Student: The target is a DUF2262 domain-containing protein from Gammaproteobacteria, with this sequence: MYADVLDRLTQCVRRDGKPDGGLEGKFDFQGEEVSVAVDPDDEEWDVILWRAKEVLSKLELYERKAKEKILQDCFSSYNDDWRQQDEPVLTEDQFLQRIKLVHIWFLGVDGVDFMYSDGGMFGGHSLISQSFDGENFTYVQMYG

The binder is a nanobody that starts as: EVQLVESGGGLVQAGGSLRLSCVASGIIGFPLYLAWYRQPPGNERDWVATIRYEKIKYADSVKGRFTVSRDNAKNTLYLQMNSLEPEDTATYYCWDRRAEIWGQGTLVTVSS

Modelled complex:
């Protein structure tokens, strides 16, 4: 179902209008529009699209894995450091309910990034859960 | 907002060395998908090197002479340039692939 977006990809263009060598698309996930980009990183297109198809065909599994890493790395930091004194301490479920998937980036055969909005928890920074083997999410970065 | 600031450029004689720095701000954690590009006077930007997590790639024209490294605690990407030639004269830019943001650049001039 979600992997059907791969049949509708269009060429990525940079802000200056030039092609950047990647492909992009959009699809609906849990009532929200999610964008996806696929960058071959000098790999063969059929190999990297296989990765994208695998992940998108099991998107709920991979999204759960990506969120679990965000929880592991960011949950206590929110409650202990980012939260204002007048804001309630969140449970894990409340924390996870605030973040929403907004973008997926496939970078070569090994790179998979799931980007989340922060739900107001981290000053408007995006939360990026990252895989470098295409299966396990091992790093979280905040951007913005 | 993500911002990149390059520094370390200057005038150097052929055969010399320089180290460029790119400091990233607006990122919590270390930058994972950064690249160096250069723009020779009157020309388009050319790719120099990419670092993606632990994977580093170089343009053929700089292999063996240029080395990318990073300091994760300082959110800083480095480009060590050795055995410089006049053809390396350019404005060098740091680029964040994910944010699609360029730094302002730092000029390197290699004289004969």
């Amino acid at each position: 179902m979600y992997a059907d977006v791969l049949d509708r990809l269009t060429q990525c263009v940079r802000r200056d209008g030039k092609p950047d060598g990647g492909l992009e698309g959009k699809f609906d996930f849990q009532g929200e529009e999610v964008s996806v980009a696929v960058d071959p990183d000098d790999e063969e297109w059929d190999v990297i699209l296989w990765r994208a198809k695998e992940v998108l065909s099991k998107l709920e599994l991979y999204e759960r894995k990506a969120k679990e890493k965000i929880l592991q790395d960011c949950f206590s930091s929110y409650n202990d450091d980012w939260r204002q004194q007048d804001e309630p301490v969140l449970t894990e479920d409340q924390f996870l309910q605030r973040i929403k998937l907004v973008h997926i980036w496939f970078l070569g055969v090994d790179g998979v990034d799931f980007m989340y909005s922060d739900g107001g928890m981290f000053g408007g920074h995006s939360l990026i859960s990252q895989s470098f083997d295409g299966e396990n999410f091992t790093y979280v970065q905040m951007y913005g | 907002e993500v911002q990149l600031v390059e520094s370390g450029g200057g005038l150097v004689q052929a055969g010399g060395s320089l180290r460029l720095s790119c400091v990233a701000s607006g990122i919590i954690g270390f930058p994972l998908y950064l690249a160096w590009y250069r723009q020779p006077p009157g020309n388009e930007r050319d790719w120099v090197a990419t670092i993606r997590y632990e994977k580093i790639k170089y343009a053929d024209s700089v292999k063996g002479r240029f080395t990318v490294s990073r300091d994760n605690a300082k959110n800083t990407l480095y480009l060590q340039m050795n055995s410089l030639e006049p053809e390396d004269t350019a404005t060098y830019y740091c680029w964040d692939r994910r944010a699609e943001i360029w730094g302002q650049g730092t000029l390197v001039t290699v004289s004969s």

Where does it sit?

Tutor: On strands carrying the target's W105, L107, D113, Y139 and Y143, beside an acidic loop with D39, D41 and D42. All structures and binding outcomes here are computed, not measured.

Student: The starting design is the current lead. Its CDR1 residue P31 grazes target Q141 and Y143, while R52 in CDR2 salt-bridges target D41 and both packs against and hydrogen-bonds to L107. How should a candidate with P31V and R52K rank?

Tutor: Below the lead in predicted binding. No reliable pose emerges, so contacts cannot explain why. Lysine keeps the charge but may not reproduce arginine's hydrogen bonding, and losing proline may loosen CDR1.

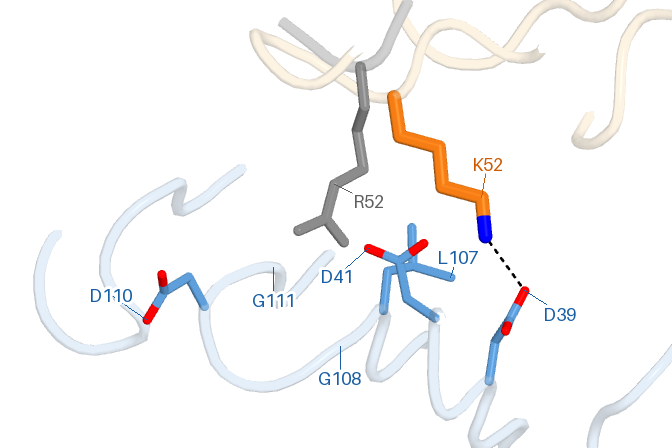
R52K near target D39, D41 and L107, with the old side chain gray, the new one orange and target residues blue. The close-ups each come from a single predicted structure, whose polar contacts are dashed; the discussion ignores those that don't recur across predictions.

Student: In CDR1, I28 rests against target W82, H125 and M142, and L32 against F132 and Y139. Would I28F with L32Q leave binding unaffected?

Tutor: No, predicted binding rises, and this becomes the current lead. F28 keeps target W82 and M142, including a backbone hydrogen bond to M142, and Q32 keeps leucine's partners. An aromatic ring may suit W82, but neither mutation is tested alone.

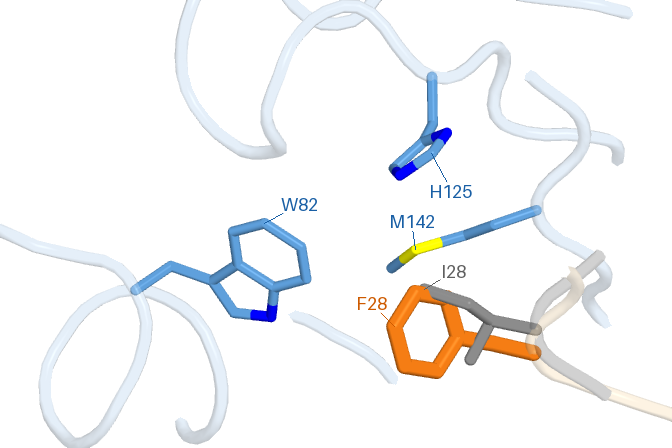
I28F beside target W82, H125 and M142.

Student: Y33 in CDR1 touches target W105, L107 and F132 and hydrogen-bonds to D113. E100 in CDR3 sits near the like-charged target D20. Does Y33W with E100K bind more tightly?

Tutor: No, less tightly, as modelled. K100 gains a salt bridge to target D20, but W33 touches only L107 and G111. Losing tyrosine's hydroxyl bond and fit may outweigh the charge pairing.

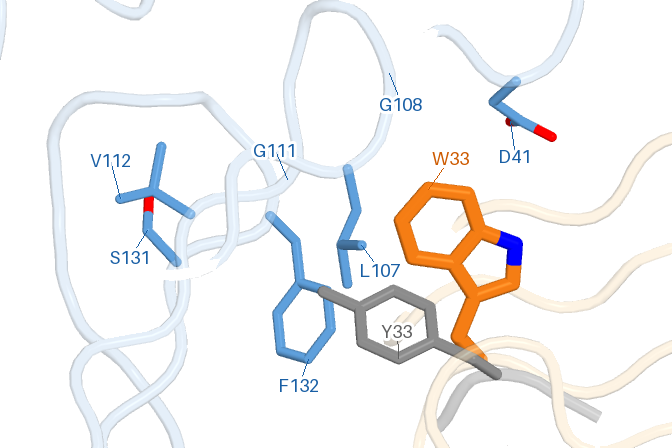
Y33W near target L107, G111 and F132.

Student: P31 brushes target Q141, and A99 in CDR3 lies against target Y143. Where does P31G with A99E rank?

Tutor: Far below the lead in the predictions, with no dependable pose to inspect. Glycine may make the loop too flexible, or glutamate may fit poorly against an aromatic ring.

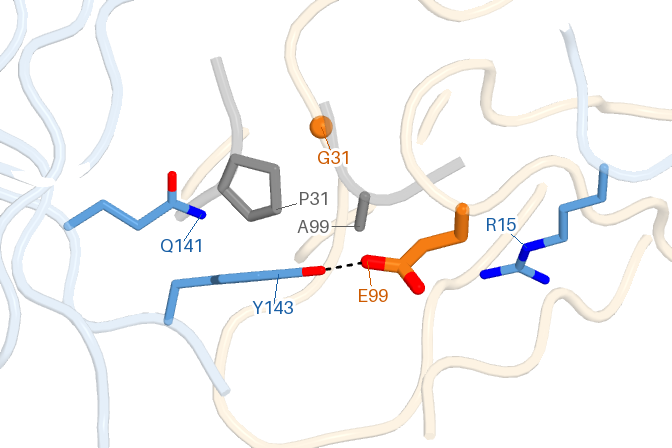
A99E and P31G with target R15, Q141 and Y143.

Student: R97 in CDR3 salt-bridges target D39 and leans on W105. Is binding unchanged by R97Y together with P31Y, at the proline near target Q141?

Tutor: No, it is predicted to drop sharply. The pose shifts, and Y31 packs against target Q141 with a backbone hydrogen bond, but Y97 finds no lasting partner. Removing a positive charge beside the acidic loop is a plausible cost.

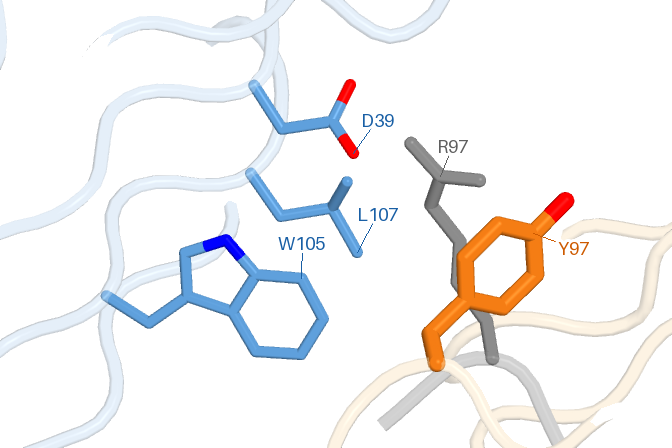
R97Y near target D39, W105 and L107.

Student: F30 in CDR1 makes a backbone hydrogen bond to target Y139, and Y33 bonds to target D113 amid hydrophobic neighbours. Does F30V with Y33S tighten binding?

Tutor: No, predicted binding is far weaker, and the pose is uncertain. Shrinking both aromatics may remove interface packing and support for the loop.

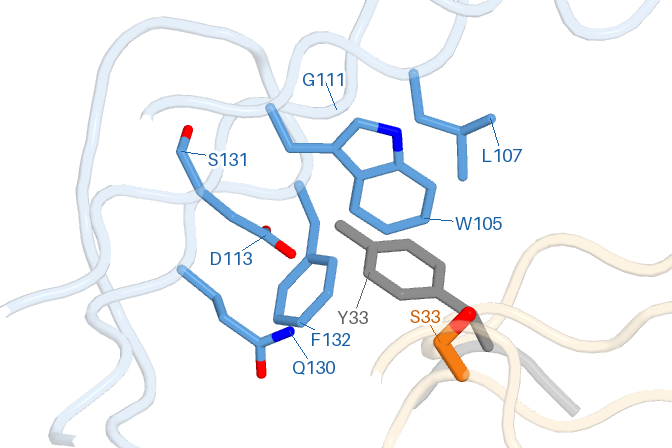
Y33S among target W105, L107, D113 and F132.

Student: Q32 touches target F132 and Y139, and A99 touches target Y143. How does Q32A with A99T compare?

Tutor: It is predicted to fall below the lead. T99 still meets target Y143, but A32 retains only F132, and binder K55 loses its salt bridge to target D110. Alanine may be too short at 32.

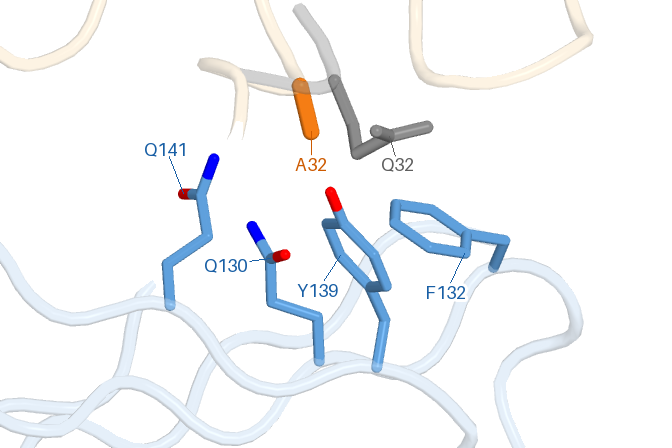
Q32A near target Q130, F132, Y139 and Q141.

Student: Would A99N alone, at that contact with target Y143, leave binding unaffected?

Tutor: Yes, essentially, in the prediction, so the lead keeps A99. N99 holds the same contact, although binder R52 stops packing against target L107. The position seems to tolerate a small, neutral polar group.

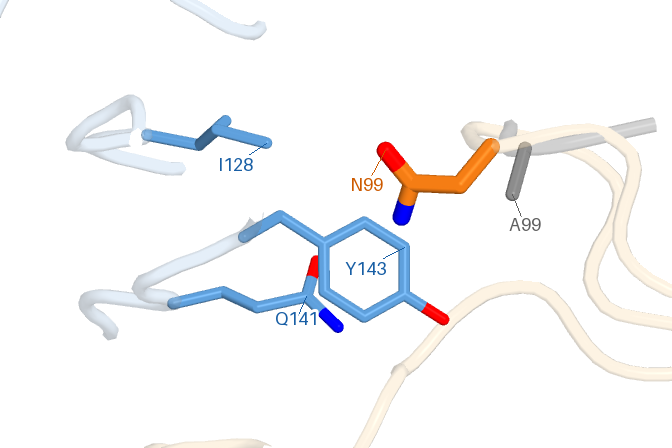
A99N near target I128, Q141 and Y143.

Student: F28 lies against target W82 and M142, and Y53 in CDR2 against target F132. Does F28G with Y53S bind more tightly?

Tutor: No, it is expected to bind less tightly. S53 still touches target F132, while G28 keeps only the backbone bond to M142. The missing ring's packing probably matters, though either mutation could contribute.

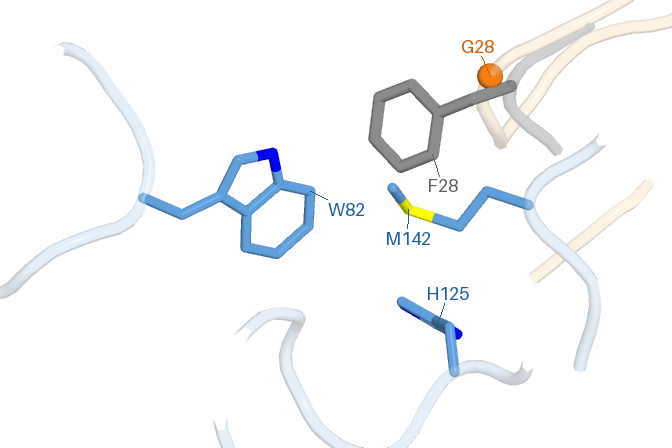
F28G beside target W82, H125 and M142.

Student: Q32N shortens the side chain touching target F132 and Y139. Where does it rank?

Tutor: Below the lead, as computed. N32 hydrogen-bonds to target Q130 and Q141, and binder E1 and G26 gain backbone bonds to target G144. But the old packing disappears, as does K55's bridge to target D110. Reaching the aromatics may be worth more here than extra hydrogen bonds, which must compete with water.

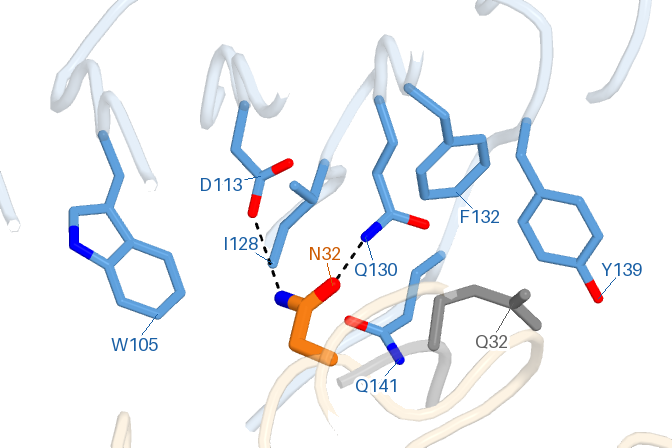
Q32N among target Q130, F132, Y139 and Q141.

Student: A99L enlarges the side chain against target Y143. Is binding unaffected?

Tutor: No, predicted binding rises, and A99L joins I28F and L32Q in the current lead. L99 keeps target Y143 and adds a backbone hydrogen bond to target R15. Binder I27 now meets Y143 too, and R98 bonds to target Q141. Leucine probably covers the ring better and may settle its neighbours.

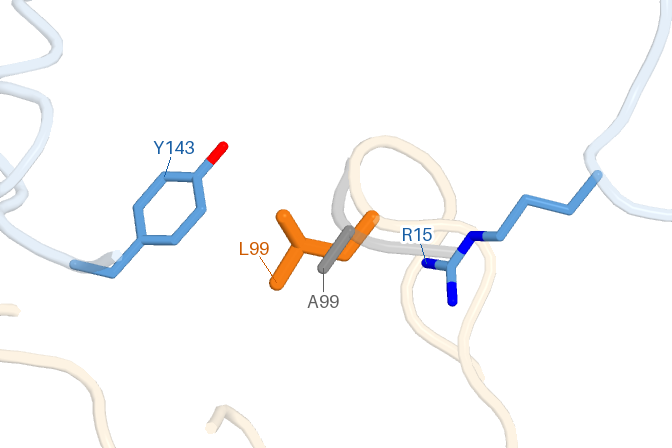
A99L with target R15 and Y143.

Student: F30's backbone now bonds to target Y139 and Q141, and Y53 touches target F132. Does F30A with Y53K bind more tightly?

Tutor: No, less tightly by prediction. A30 keeps those bonds, and K53 keeps target F132 while adding a hydrogen bond to T138. The contacts don't explain the decline.

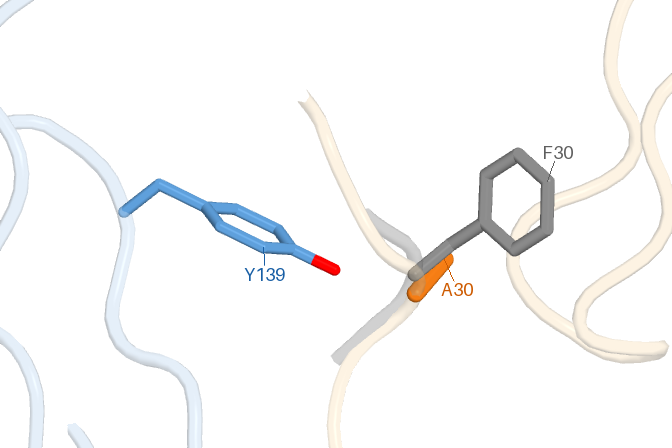
F30A beside target Y139.

Student: In this lead, R97 salt-bridges target D39 and D41 and touches W105 and L107, while L99 meets target R15 and Y143. How does R97Y with L99A rank?

Tutor: Far lower in predicted binding. Y97 retains only target W105, and A99 only Y143. This undoes a favourable mutation, and since both candidates with R97Y fall steeply, arginine's charge probably matters too.

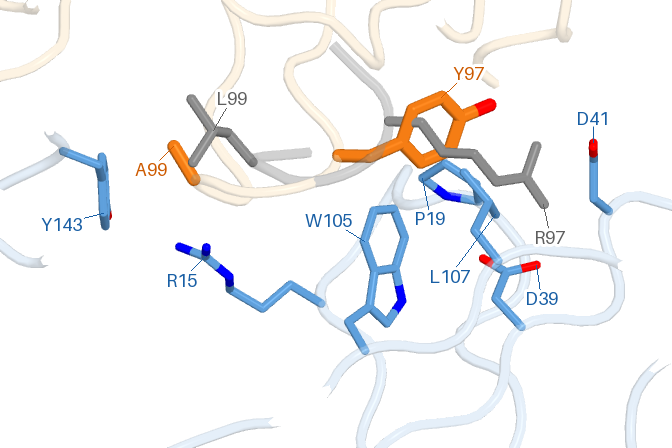
R97Y and L99A with target R15, D39, D41, W105 and Y143.

Student: G29 in CDR1 only skims target Y139, V140 and Q141. Would G29P leave binding as it is?

Tutor: No, modelled binding drops. P29 gains packing against target Y139 and a backbone bond to Q141, but binder R98 loses target I128 and Q141. A rigid proline may disturb how the loops sit together.

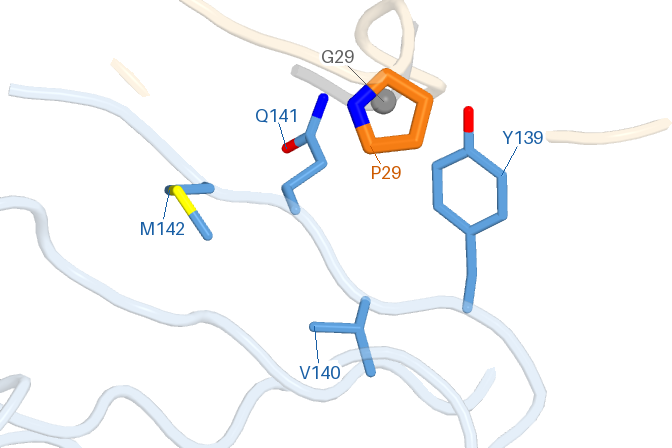
G29P near target Y139, V140, Q141 and M142.

Student: With Y53 against target F132 and L99 meeting target R15 and Y143, does Y53K plus L99N tighten binding?

Tutor: No, predicted binding weakens. Those contacts survive and K53 bonds to target T138, but binder I27, F30 and R98 lose contacts with target Y143, Q141 and I128, respectively. Asparagine may support its surroundings less well than leucine, consistent with its earlier tie with alanine.

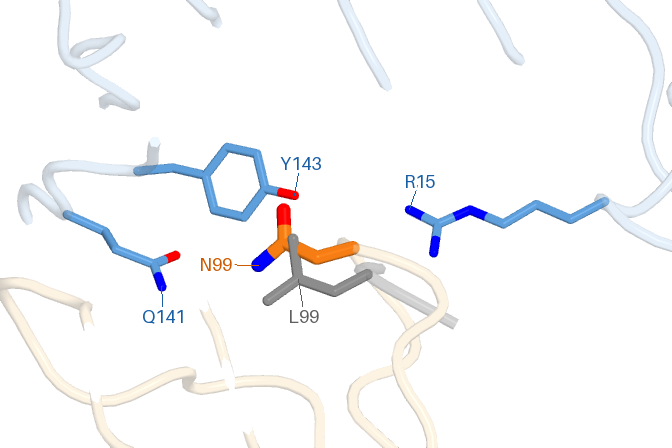
L99N near target R15, Q141 and Y143.

Student: Where does F30A with L99N rank, given F30's backbone bonds to target Y139 and Q141 and L99's contacts with target R15 and Y143?

Tutor: Below the lead, by prediction. A30 keeps only target Y139, N99 keeps only Y143, and binder R98 loses its bond to target Q141. Both hydrophobic side chains may help position the loops, but their effects aren't separated.

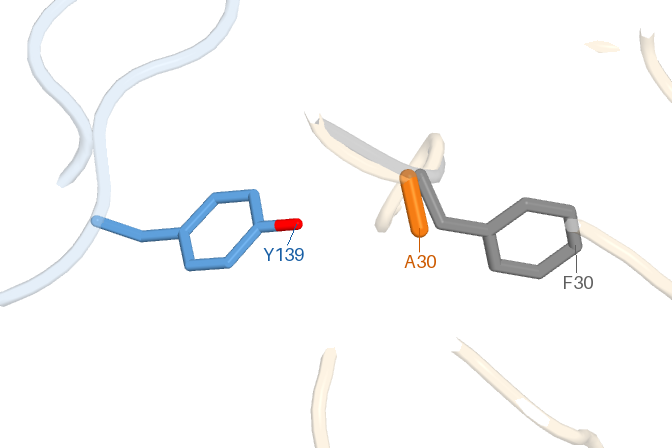
F30A next to target Y139.

Student: G29 skims target Y139 through Q141, where F30's backbone bonds. Is binding unaffected by G29W with F30W?

Tutor: No, computed binding falls steeply. W29 lies along that stretch, but W30 loses the backbone bonds and hardly reaches it. So much bulk may push the loop's backbone off the strand.

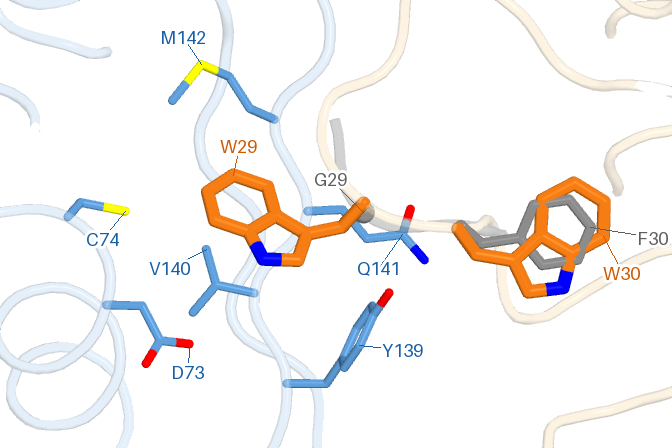
G29W and F30W near target Y139, V140, Q141 and M142.

Student: R98 in CDR3 touches target W105 and I128, salt-bridges D113 and hydrogen-bonds to Q141. Y53 touches target F132. Does Y53K with R98Y bind more tightly?

Tutor: Yes, far more tightly in the prediction, making it the current lead. K53 stays against target F132. Y98 nestles among target W105, D113, M115, I128 and Y143, hydrogen-bonding to D113 and Q130. The pose shifts: binder F28 gains target H125 and moves its backbone bond from M142 to G144, and binder P31 meets target Y143. Tyrosine plausibly suits this largely hydrophobic pocket, with its hydroxyl satisfying the polar groups. Earlier candidates with Y53K fare worse, which points toward R98Y, but neither mutation is isolated.

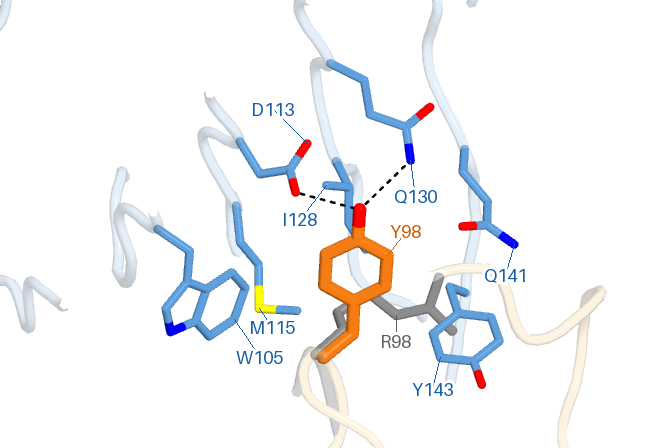
R98Y, with the old binder laid onto the new pose, among target W105, D113, M115, I128, Q130 and Y143.

Student: Which design is best overall?

Tutor: That one, carrying I28F, L32Q, Y53K, R98Y and A99L. It is predicted to bind far better than the start, with a confidently modelled interface. Its sequence is: EVQLVESGGGLVQAGGSLRLSCVASGIFGFPQYLAWYRQPPGNERDWVATIRKEKIKYADSVKGRFTVSRDNAKNTLYLQMNSLEPEDTATYYCWDRYLEIWGQGTLVTVSS

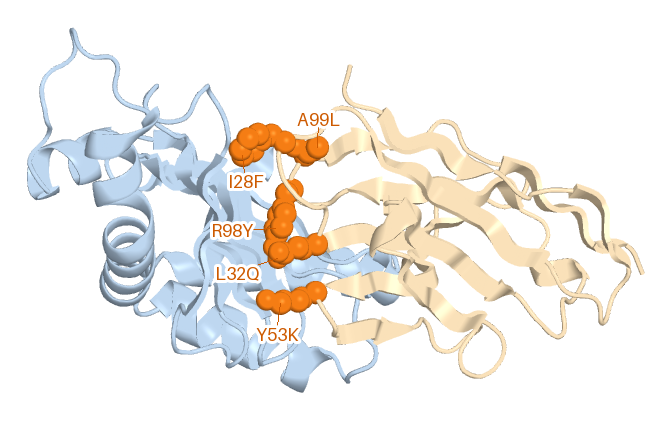
The whole final complex, with the target pale blue, the binder pale orange and side chains that differ from the start as orange spheres.

Student: What does this target want from a binder?

Tutor: In CDR3, the predictions favour arginine at 97 beside target D39, tyrosine at 98 in the pocket around target W105, and leucine at 99 against target Y143. In CDR1, they favour phenylalanine at 28 by target W82, glutamine over asparagine at 32, tyrosine at 33, and an intact G29, F30 and P31, which probably shape the loop. Positive side chains complement the target's acids: in the final pose, binder R52 pairs with D113, K55 with D110, and K57 with D41 and D42.

They disfavour replacing R97 with tyrosine, stripping the CDR1 aromatics, and stiffening or crowding position 29, though much of this rests on paired mutations. An added hydrogen bond or salt bridge is not expected to be enough when the surrounding packing suffers.